Target, a DUF1828 domain-containing protein from Levilactobacillus: MDTEARLRSYTNWLRQQYQITHLPDSNSDEISTPFLNHLNDNIRLYVSILNNDKIQLDDDGETLTNLELSGINLSAPLPMRIIQETCQNSAITQNEDTLQVISNTTNFPVIMHQLISTILRIDDISFLKLP

Starting design, an 82-residue minibinder: MEKLKVLYSIVSNGVYYFLVEFEGKKYLARYYNGKFHIRELPEEEVETVLEVLKRREAYPKRPSEKLILEKLKEEIEELLKQ

Structure prediction before any mutation:
């Protein structure tokens, strides 16, 4: 088995770790990812079609809410700077508690990768609660 | 015989949150996907946690699952007794 085959094995396994649930009340799809937050829960994403060409992908505010409920003061200078810089570097927008991106539907794999990466980096703010 | 007192509870996107008092201490209990995370709250965090829960309650994407709340309250009490 060469590296190309090993990479294909990983991506096939990775796809099998995702679950999709349709949410009819909000007309959105929930994606449960295999990535875990600081609570050891699967990170979830929400997909909404805004029109023929546009899609919204967001975390429904779970990332920042989980940090606040863990006792992190997100208004303190360091957490605030980490959130702002991380979002700016990945083209992710913070809208109140929600981390989101709106893009063309054809760009979905890229925006999904960037949002997951951003969520994971922001979730690491939980380490500031360590003694 | 101590009894769990639920001060506030919500459900949001399948996650159950309980702000509770048990034996003079306050806790935040979070239930999702069959798993509890329970954290004792220092008194200085209680008002902030309550404000966050109220803000979270305003933005539901999933239907409420209130019927299972009573069973979860019983399980929280059993876990805190350990």
């Amino acid at each position: 088995m060469d590296t190309e085959a090993r990479l294909r094995s990983y991506t096939n396994w990775l796809r099998q770790q995702y679950q999709i649930t349709h949410l009819p009340d909000s007309n959105s799809d929930e994606i449960s990812t295999p990535f875990l937050n600081h609570l050891n829960d699967n990170i979830r994403l929400y997909v909404s079609i805004l029109n023929n060409d546009k899609i919204q992908l967001d975390d429904d505010g779970e990332t920042l809410t989980n940090l606040e409920l863990s006792g992190i003061n997100l208004s303190a200078p360091l957490p605030m700077r980490i959130i702002q810089e991380t979002c700016q570097n990945s083209a992710i927008t913070q809208n109140e508690d929600t981390l989101q991106v709106i893009s063309n539907t054809t760009n979905f794999p890229v925006i999904m990768h960037q949002l997951i990466s951003t969520i994971l980096r922001i979730d690491d703010i939980s380490f500031l609660k360590l003694p | 015989m101590e009894k769990l007192k639920v001060l506030y509870s919500i459900v949001s996107n399948g996650v159950y949150y309980f702000l509770v008092e048990f034996e003079g201490k306050k806790y935040l209990a979070r239930y999702y996907n069959g798993k509890f995370h329970i954290r004792e709250l220092p008194e200085e965090e209680v008002e902030t946690v309550l404000e966050v829960l109220k803000r979270r309650e305003a933005y539901p994407k999933r239907p409420s699952e209130k019927l299972i709340l009573e069973k979860l309250k019983e399980e929280i009490e059993e876990l805190l007794k350990q």

The site on the target comprised a helical stretch carrying E62, T65, E68, L69 and S70, strands bearing L23, R44 and Y46, and loops containing L39, D41 and D60. The binder faced this largely acidic surface with a β-sheet, its first helix and the loop after that helix. None of the binders was made or assayed, so every structure and binding effect described here is a prediction.

## Mutant 1: K35I

K35, on the binder's fourth strand, formed a salt bridge with target D41 and a hydrogen bond to the backbone of target N40. Replacing it with isoleucine was predicted to be neutral, and the parent sequence was kept. I35 made no lasting contact, which suggests that the lysine's interactions contributed little.

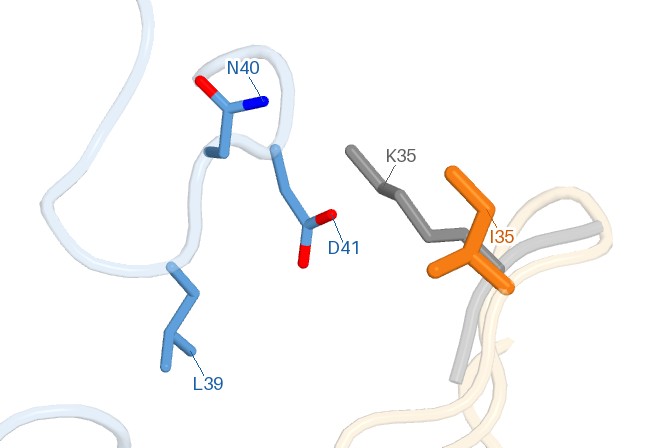
K35I beside target L39, N40 and D41, with the old side chain in gray, the new one in orange and target residues in blue. In every panel, a dashed line is a polar contact in that particular model; the text follows the consensus of the predictions, so the two can differ.

## Mutant 2: Y32H

In the third strand, binder Y32 lay against target D41 and R44 and hydrogen-bonded to R44. Histidine here was predicted to be beneficial, and this mutant became the parent sequence. H32 rested on the same residues but hydrogen-bonded to D41, while binder K35 lost its salt bridge to that aspartate. A compact ring able to donate and accept hydrogen bonds may suit these oppositely charged neighbours.

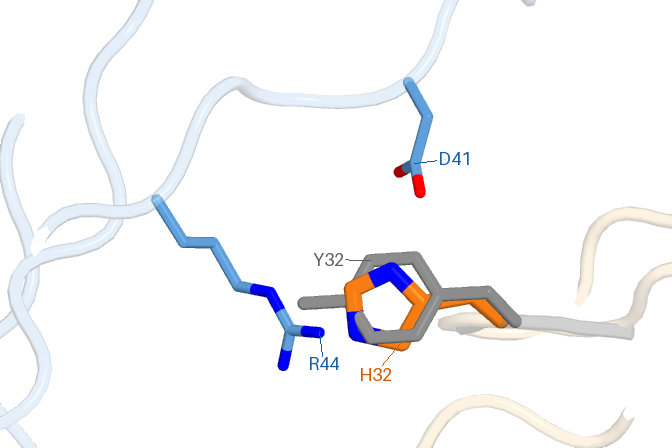
Y32H with target D41 and R44.

## Mutant 3: Y59D

Y59, in the loop after the binder's first helix, had no stable contact with the target. The predicted effect of aspartate was neutral, and it was not retained. D59 made no lasting contact either, which probably explains why the added charge was tolerated.

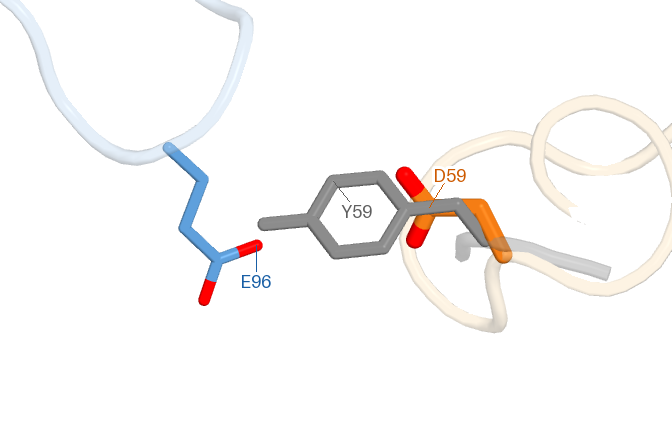
Y59D with target E96.

## Mutant 4: P60S

The adjacent binder residue, P60, also lacked a persistent contact. Serine was predicted to be neutral, leaving the parent sequence unchanged. S60 did not engage the target, although binder K61 settled against target Y46. Binder R62 paired with target E30 but also approached the like-charged target R44, so gain and penalty may have cancelled.

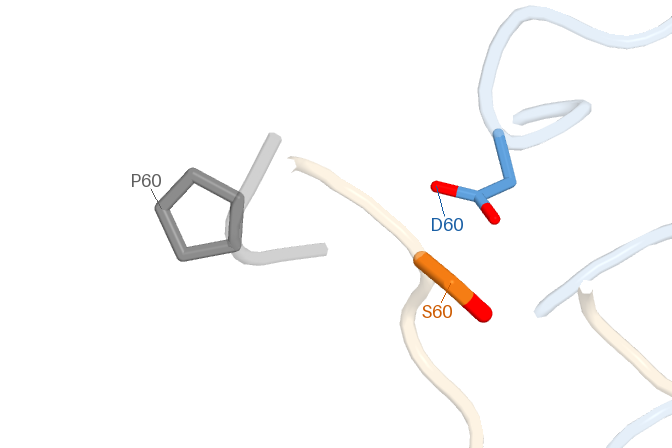
P60S near target D60, with the old binder superposed on the new pose.

## Mutant 5: N13R/L28V/H37W/T48K

Binder N13, in a loop, hydrogen-bonded to target D60 and, through the backbone, to target R44. On the sheet, L28 touched target L69 and H37 touched target L39, whereas T48 in the first helix had no regular partner. Together, the four mutations were predicted to be beneficial, and all were carried forward.

R13 kept the backbone bond, lay against target Y46 and formed a salt bridge with D60. V28 only grazed L69, but the broad ring of W37 spanned target L39, L69 and S70, and K48 paired with target E68. Binder R30 also came close to the positive R44. Better charge complementarity and fuller cover of the leucines are plausible explanations, but no single mutation can be credited.

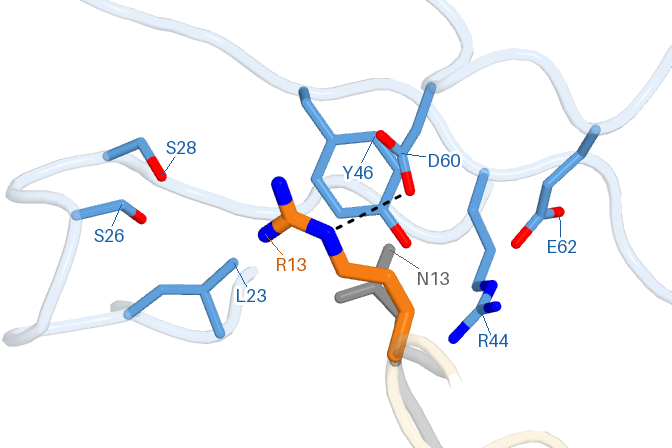
N13R among target residues including R44, Y46 and D60.

## Mutant 6: V15I

V15, on the binder's second strand, only brushed target R44. The change to isoleucine was predicted to be neutral and was not adopted. I15 sat more fully against R44, and binder R30 no longer crowded that arginine, but neither change appeared to matter much.

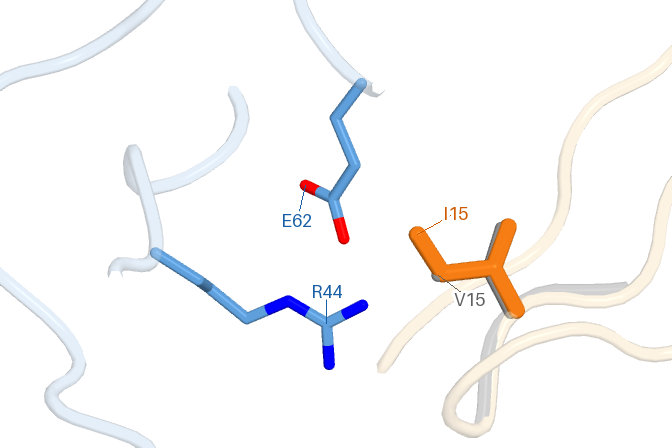
V15I with target R44 and E62.

## Mutant 7: R13Q/R30N/V49I/R56H

Binder R13 and the loop residue R56 each formed a salt bridge with target D60, and R30, on the third strand, paired with target D41 and E62. V49, in the first helix, lightly touched target L69. This combination was predicted to be deleterious and was discarded.

Q13 hydrogen-bonded to target S26, H56 bonded to target T65 and D97, and I49 fitted more closely against L69. However, N30 made only glancing contacts, the replaced arginines' salt bridges were gone, and binder H32 left D41. Neutral hydrogen bonding was probably a poor substitute for charge pairing on this acidic surface.

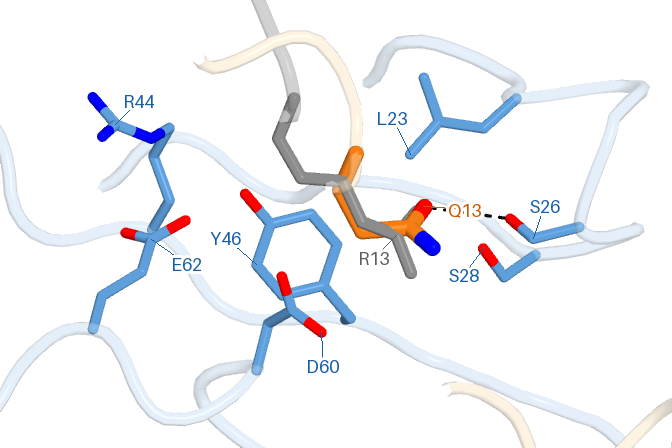
R13Q among target residues including L23, S26, Y46 and D60.

## Mutant 8: R13Y/K35R/R55A/R56Q

Binder R13 and R56 paired with target D60, R55 in the first helix paired with target E68 and D97, and K35 bonded to the backbone of target N40. The prediction for this mutant was deleterious, so the parent sequence stood. R35 preserved its backbone bond, Y13 lay against target L23, Y46 and D60, and Q56 hydrogen-bonded to target T65, while A55 touched nothing consistently. The lost salt bridges were the likely cost, though their individual shares were not resolved.

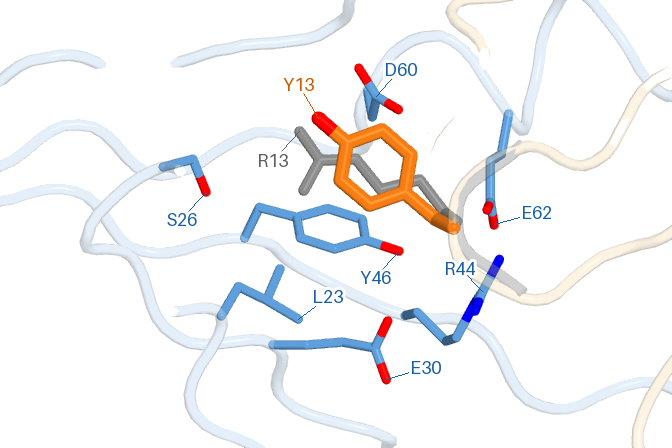
R13Y among target residues including L23, R44, Y46 and D60.

## Mutant 9: W37R

On the fourth strand, binder W37 covered target L39, L69 and S70. Arginine in its place was predicted to be strongly deleterious and was rejected. R37 still touched L39 and hydrogen-bonded to its backbone, but it lost L69 and S70. This part of the site therefore seemed to favor a broad nonpolar surface over additional positive charge.

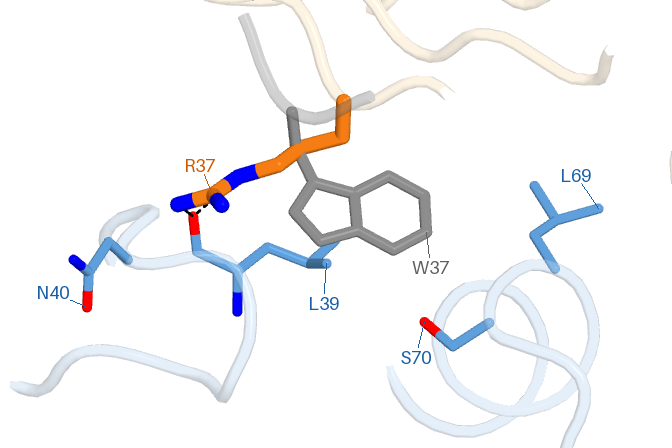
W37R with target L39, N40, L69 and S70.

## Mutant 10: S12D/R13K/R30Q/V49L

S12, on the binder's first strand, skimmed target R44 and D60, and V49 skimmed target L69. Binder R13 was paired with D60, and R30 with target D41 and E62. The four mutations were jointly predicted to be deleterious, and none was kept.

K13 maintained the salt bridge, but D12 placed a negative charge beside D60, and Q30 traded its charge pairs for a hydrogen bond to target N66. L49 met L69 as binder V52 and L53 lost contact with it. Repulsion, lost salt bridges and disturbed packing could each have contributed.

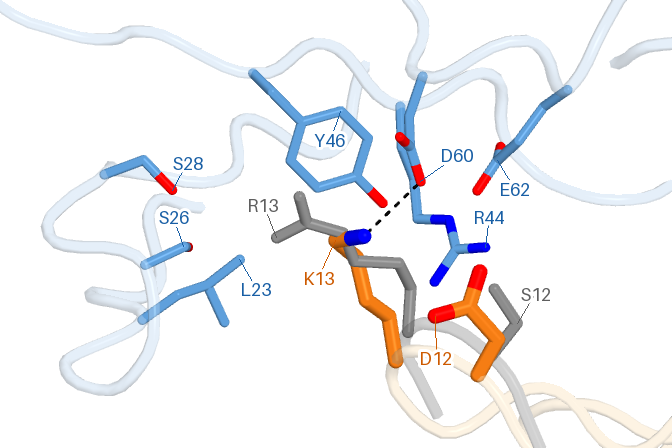
R13K and S12D among target residues including R44, Y46 and D60.

## Mutant 11: L79I

L79, in the binder's second helix, had no contact with the target. Isoleucine was predicted to be neutral and was not taken forward. I79 also stayed clear of the interface, as expected for a conservative exchange away from the site.

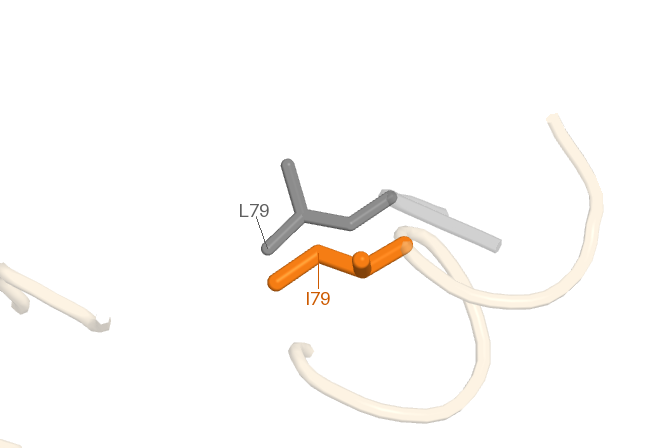
L79I, with no target residue close enough to be drawn.

## Mutant 12: E57K

E57, in the loop following the binder's first helix, had no stable target partner. Reversing its charge was predicted to be beneficial, and the mutant became the new parent sequence. K57 made no lasting contact itself, although binder V52 now also touched target T65. The contacts do not readily explain the gain, which may have reflected longer-range attraction to the acidic site.

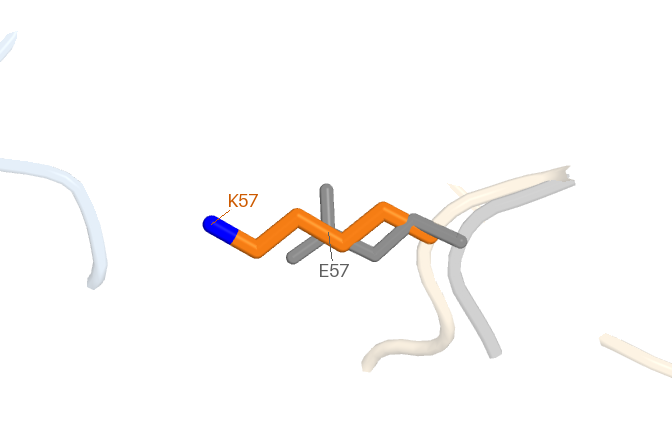
E57K, with no target residue within drawing range.

## Mutant 13: P60S

Binder P60 still lacked a consistent contact when serine was tried in the new parent sequence. The mutation was again predicted to be neutral and was left out. S60 grazed target D25, and binder Y59 leaned on and hydrogen-bonded to target D60. As before, the contacts added by this loop seemed to carry little weight.

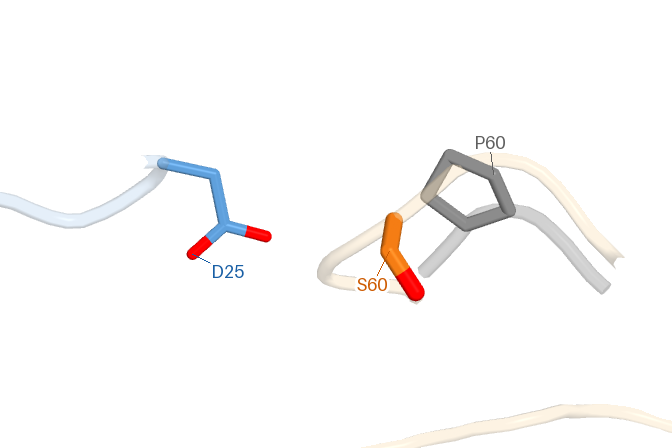
P60S with target D25.

## Mutant 14: A58P

A58, in the same binder loop, did not engage the target. Proline gave a neutral prediction, and the parent sequence was retained. P58 formed no stable contact, and the loop apparently accommodated its more restricted backbone.

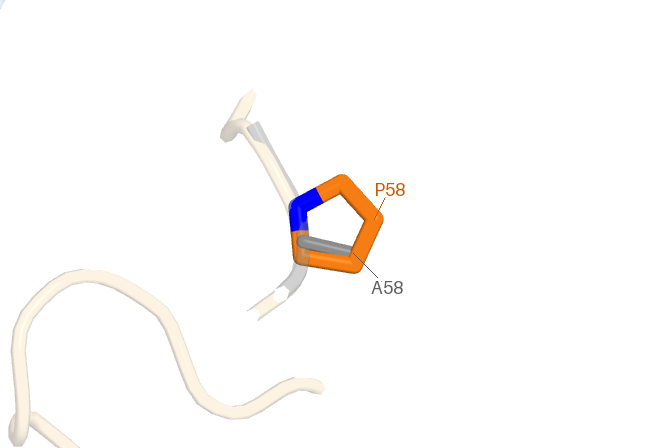
A58P, with no target residue near enough to show.

## Mutant 15: R13H/K35R/R39M/V52S

Binder R13 formed a salt bridge with target D60, and K35 bonded to the backbone of target N40. R39, on the fourth strand, bonded to the backbone of target L69 and lay against target S70. V52, in the first helix, touched target T65, E68 and L69. This set was predicted to be deleterious and was not carried forward.

H13 retained a hydrogen bond to D60 without the charge pair, R35 lost its contact, and M39 touched only S70. S52 hydrogen-bonded to E68 but left T65 and L69, and binder K48 lost its salt bridge to E68. Although binder V49 moved against L69, the combined losses around the target helix and D60 probably outweighed this.

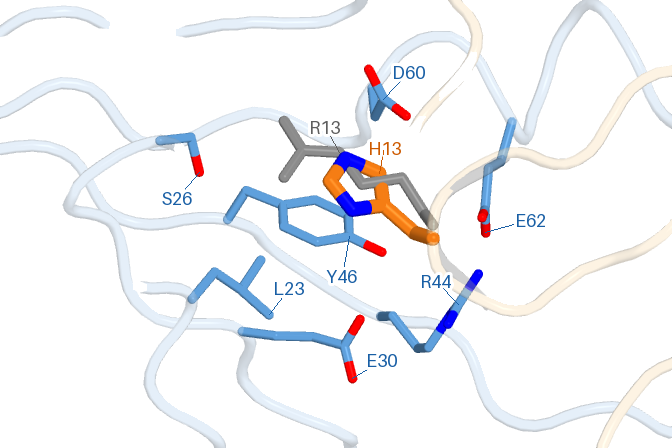
R13H among target residues including R44, Y46 and D60.

## Mutant 16: E23K

Binder E23 occupied a loop with no target contact. Lysine here was predicted to be neutral, and the glutamate was kept. K23 likewise found no partner, suggesting that the benefit of a charge reversal depended on where it was placed.

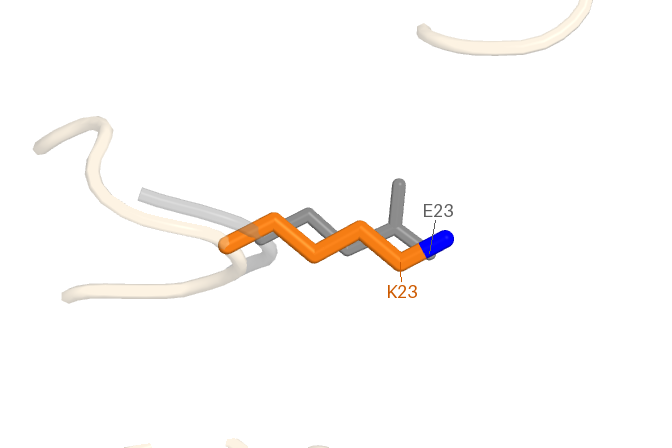
E23K, with no target residue close enough to appear.

## Mutant 17: L53D

L53, in the binder's first helix, rested against target L69. Aspartate was predicted to be highly deleterious, and the mutant was dropped. D53 made no stable contact and the binder shifted on the target, pulling binder Y17 off L69 and R30 off target L39. Binder R13 lost its backbone bond to target R44. New polar contacts, including R13 with target D58, apparently could not replace the hydrophobic fit.

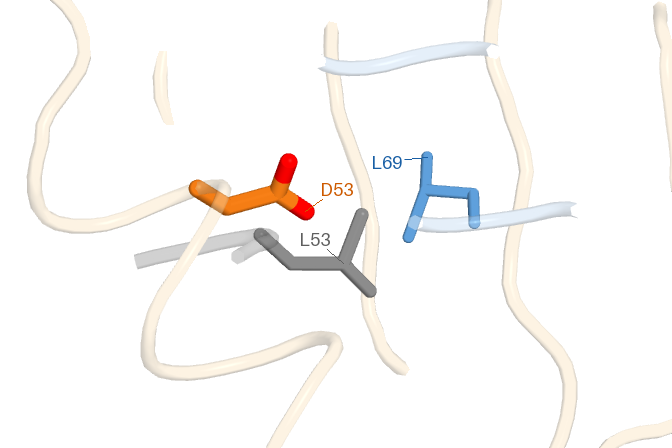
L53D with target L69.

## Mutant 18: R39H

Binder R39 lay along target S70 and hydrogen-bonded to the backbone of target L69. A large deleterious effect was predicted for histidine, so the arginine stayed. H39 made only faint contact with either residue, and binder K48 lost its salt bridge to target E68, although binder R56 gained hydrogen bonds to target G61 and T65. Like methionine earlier, histidine did not reproduce the backbone bond, which may require arginine's long reach and donor groups near the end of the target helix.

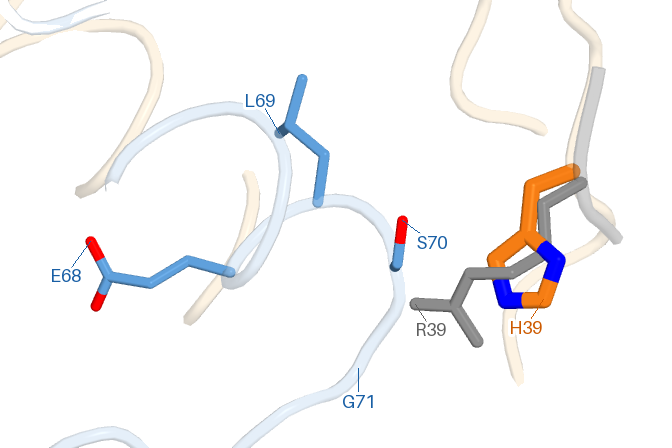
R39H with target E68, L69, S70 and G71.

## Mutant 19: L53P

Binder L53, which touched target L69, was next replaced by proline. This was predicted to be strongly deleterious, and the parent sequence was kept. P53 had no lasting contact, binder H32 separated from target D41, and binder R13 again exchanged its backbone bond to target R44 for a salt bridge with target D58. Proline may distort the helix, but the similar result with aspartate points to loss of the leucine as the shared cause.

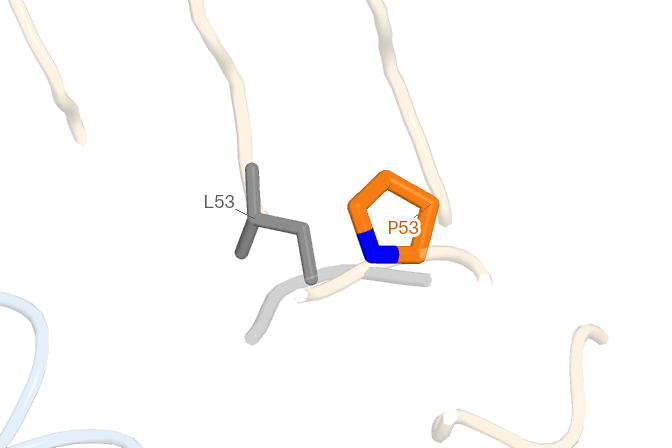
L53P, with the old binder superposed on the new pose and no target residue close enough to be drawn.

## The final design

The best design was mutant 12, which differed from the start by N13R/L28V/Y32H/H37W/T48K/E57K. It was predicted to be a large improvement, and its interface was modelled with confidence.

Final sequence: MEKLKVLYSIVSRGVYYFLVEFEGKKYVARYHNGKFWIRELPEEEVEKVLEVLKRRKAYPKRPSEKLILEKLKEEIEELLKQ

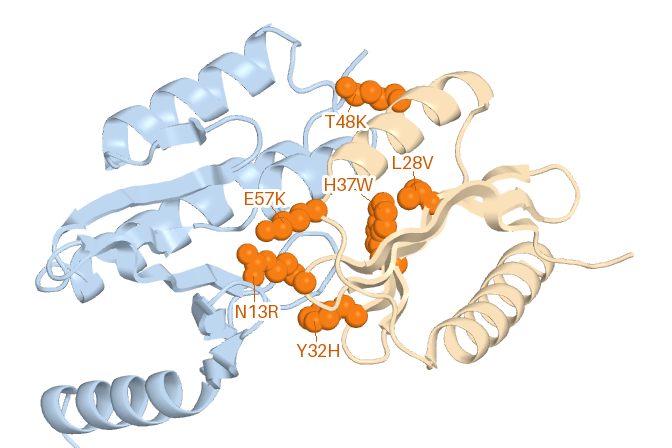
The final complex, with the target in pale blue, the binder in pale orange and side chains that differ from the start as orange spheres.

The predictions favored a hydrophobic core around target L69 and L39. Binder Y17, V28, V52 and L53 surrounded L69, and W37 spanned both leucines. Single mutations gave the clearest support to a large aromatic residue at binder position 37, a leucine at 53 and an arginine at 39 that reached the L69 backbone. Histidine was preferred to tyrosine at position 32, where it hydrogen-bonded to both target D41 and R44 in the final model.

Around this core, the predictions favored positive side chains facing the target's acids: binder R13 and R56 at D60, R30 at D41, and K48 and R55 at E68. That evidence came from combined mutations, so it applied to the group rather than to any one residue. Lysine was also favored at binder position 57 despite making no direct contact, while positions 15, 23, 35, 58 to 60 and 79 tolerated the changes tried. The changes to avoid, on these predictions, were charge or proline in place of the core's nonpolar residues, shortening R39, stripping the arginines that met the target's acids and, more tentatively, placing an acid beside target D60.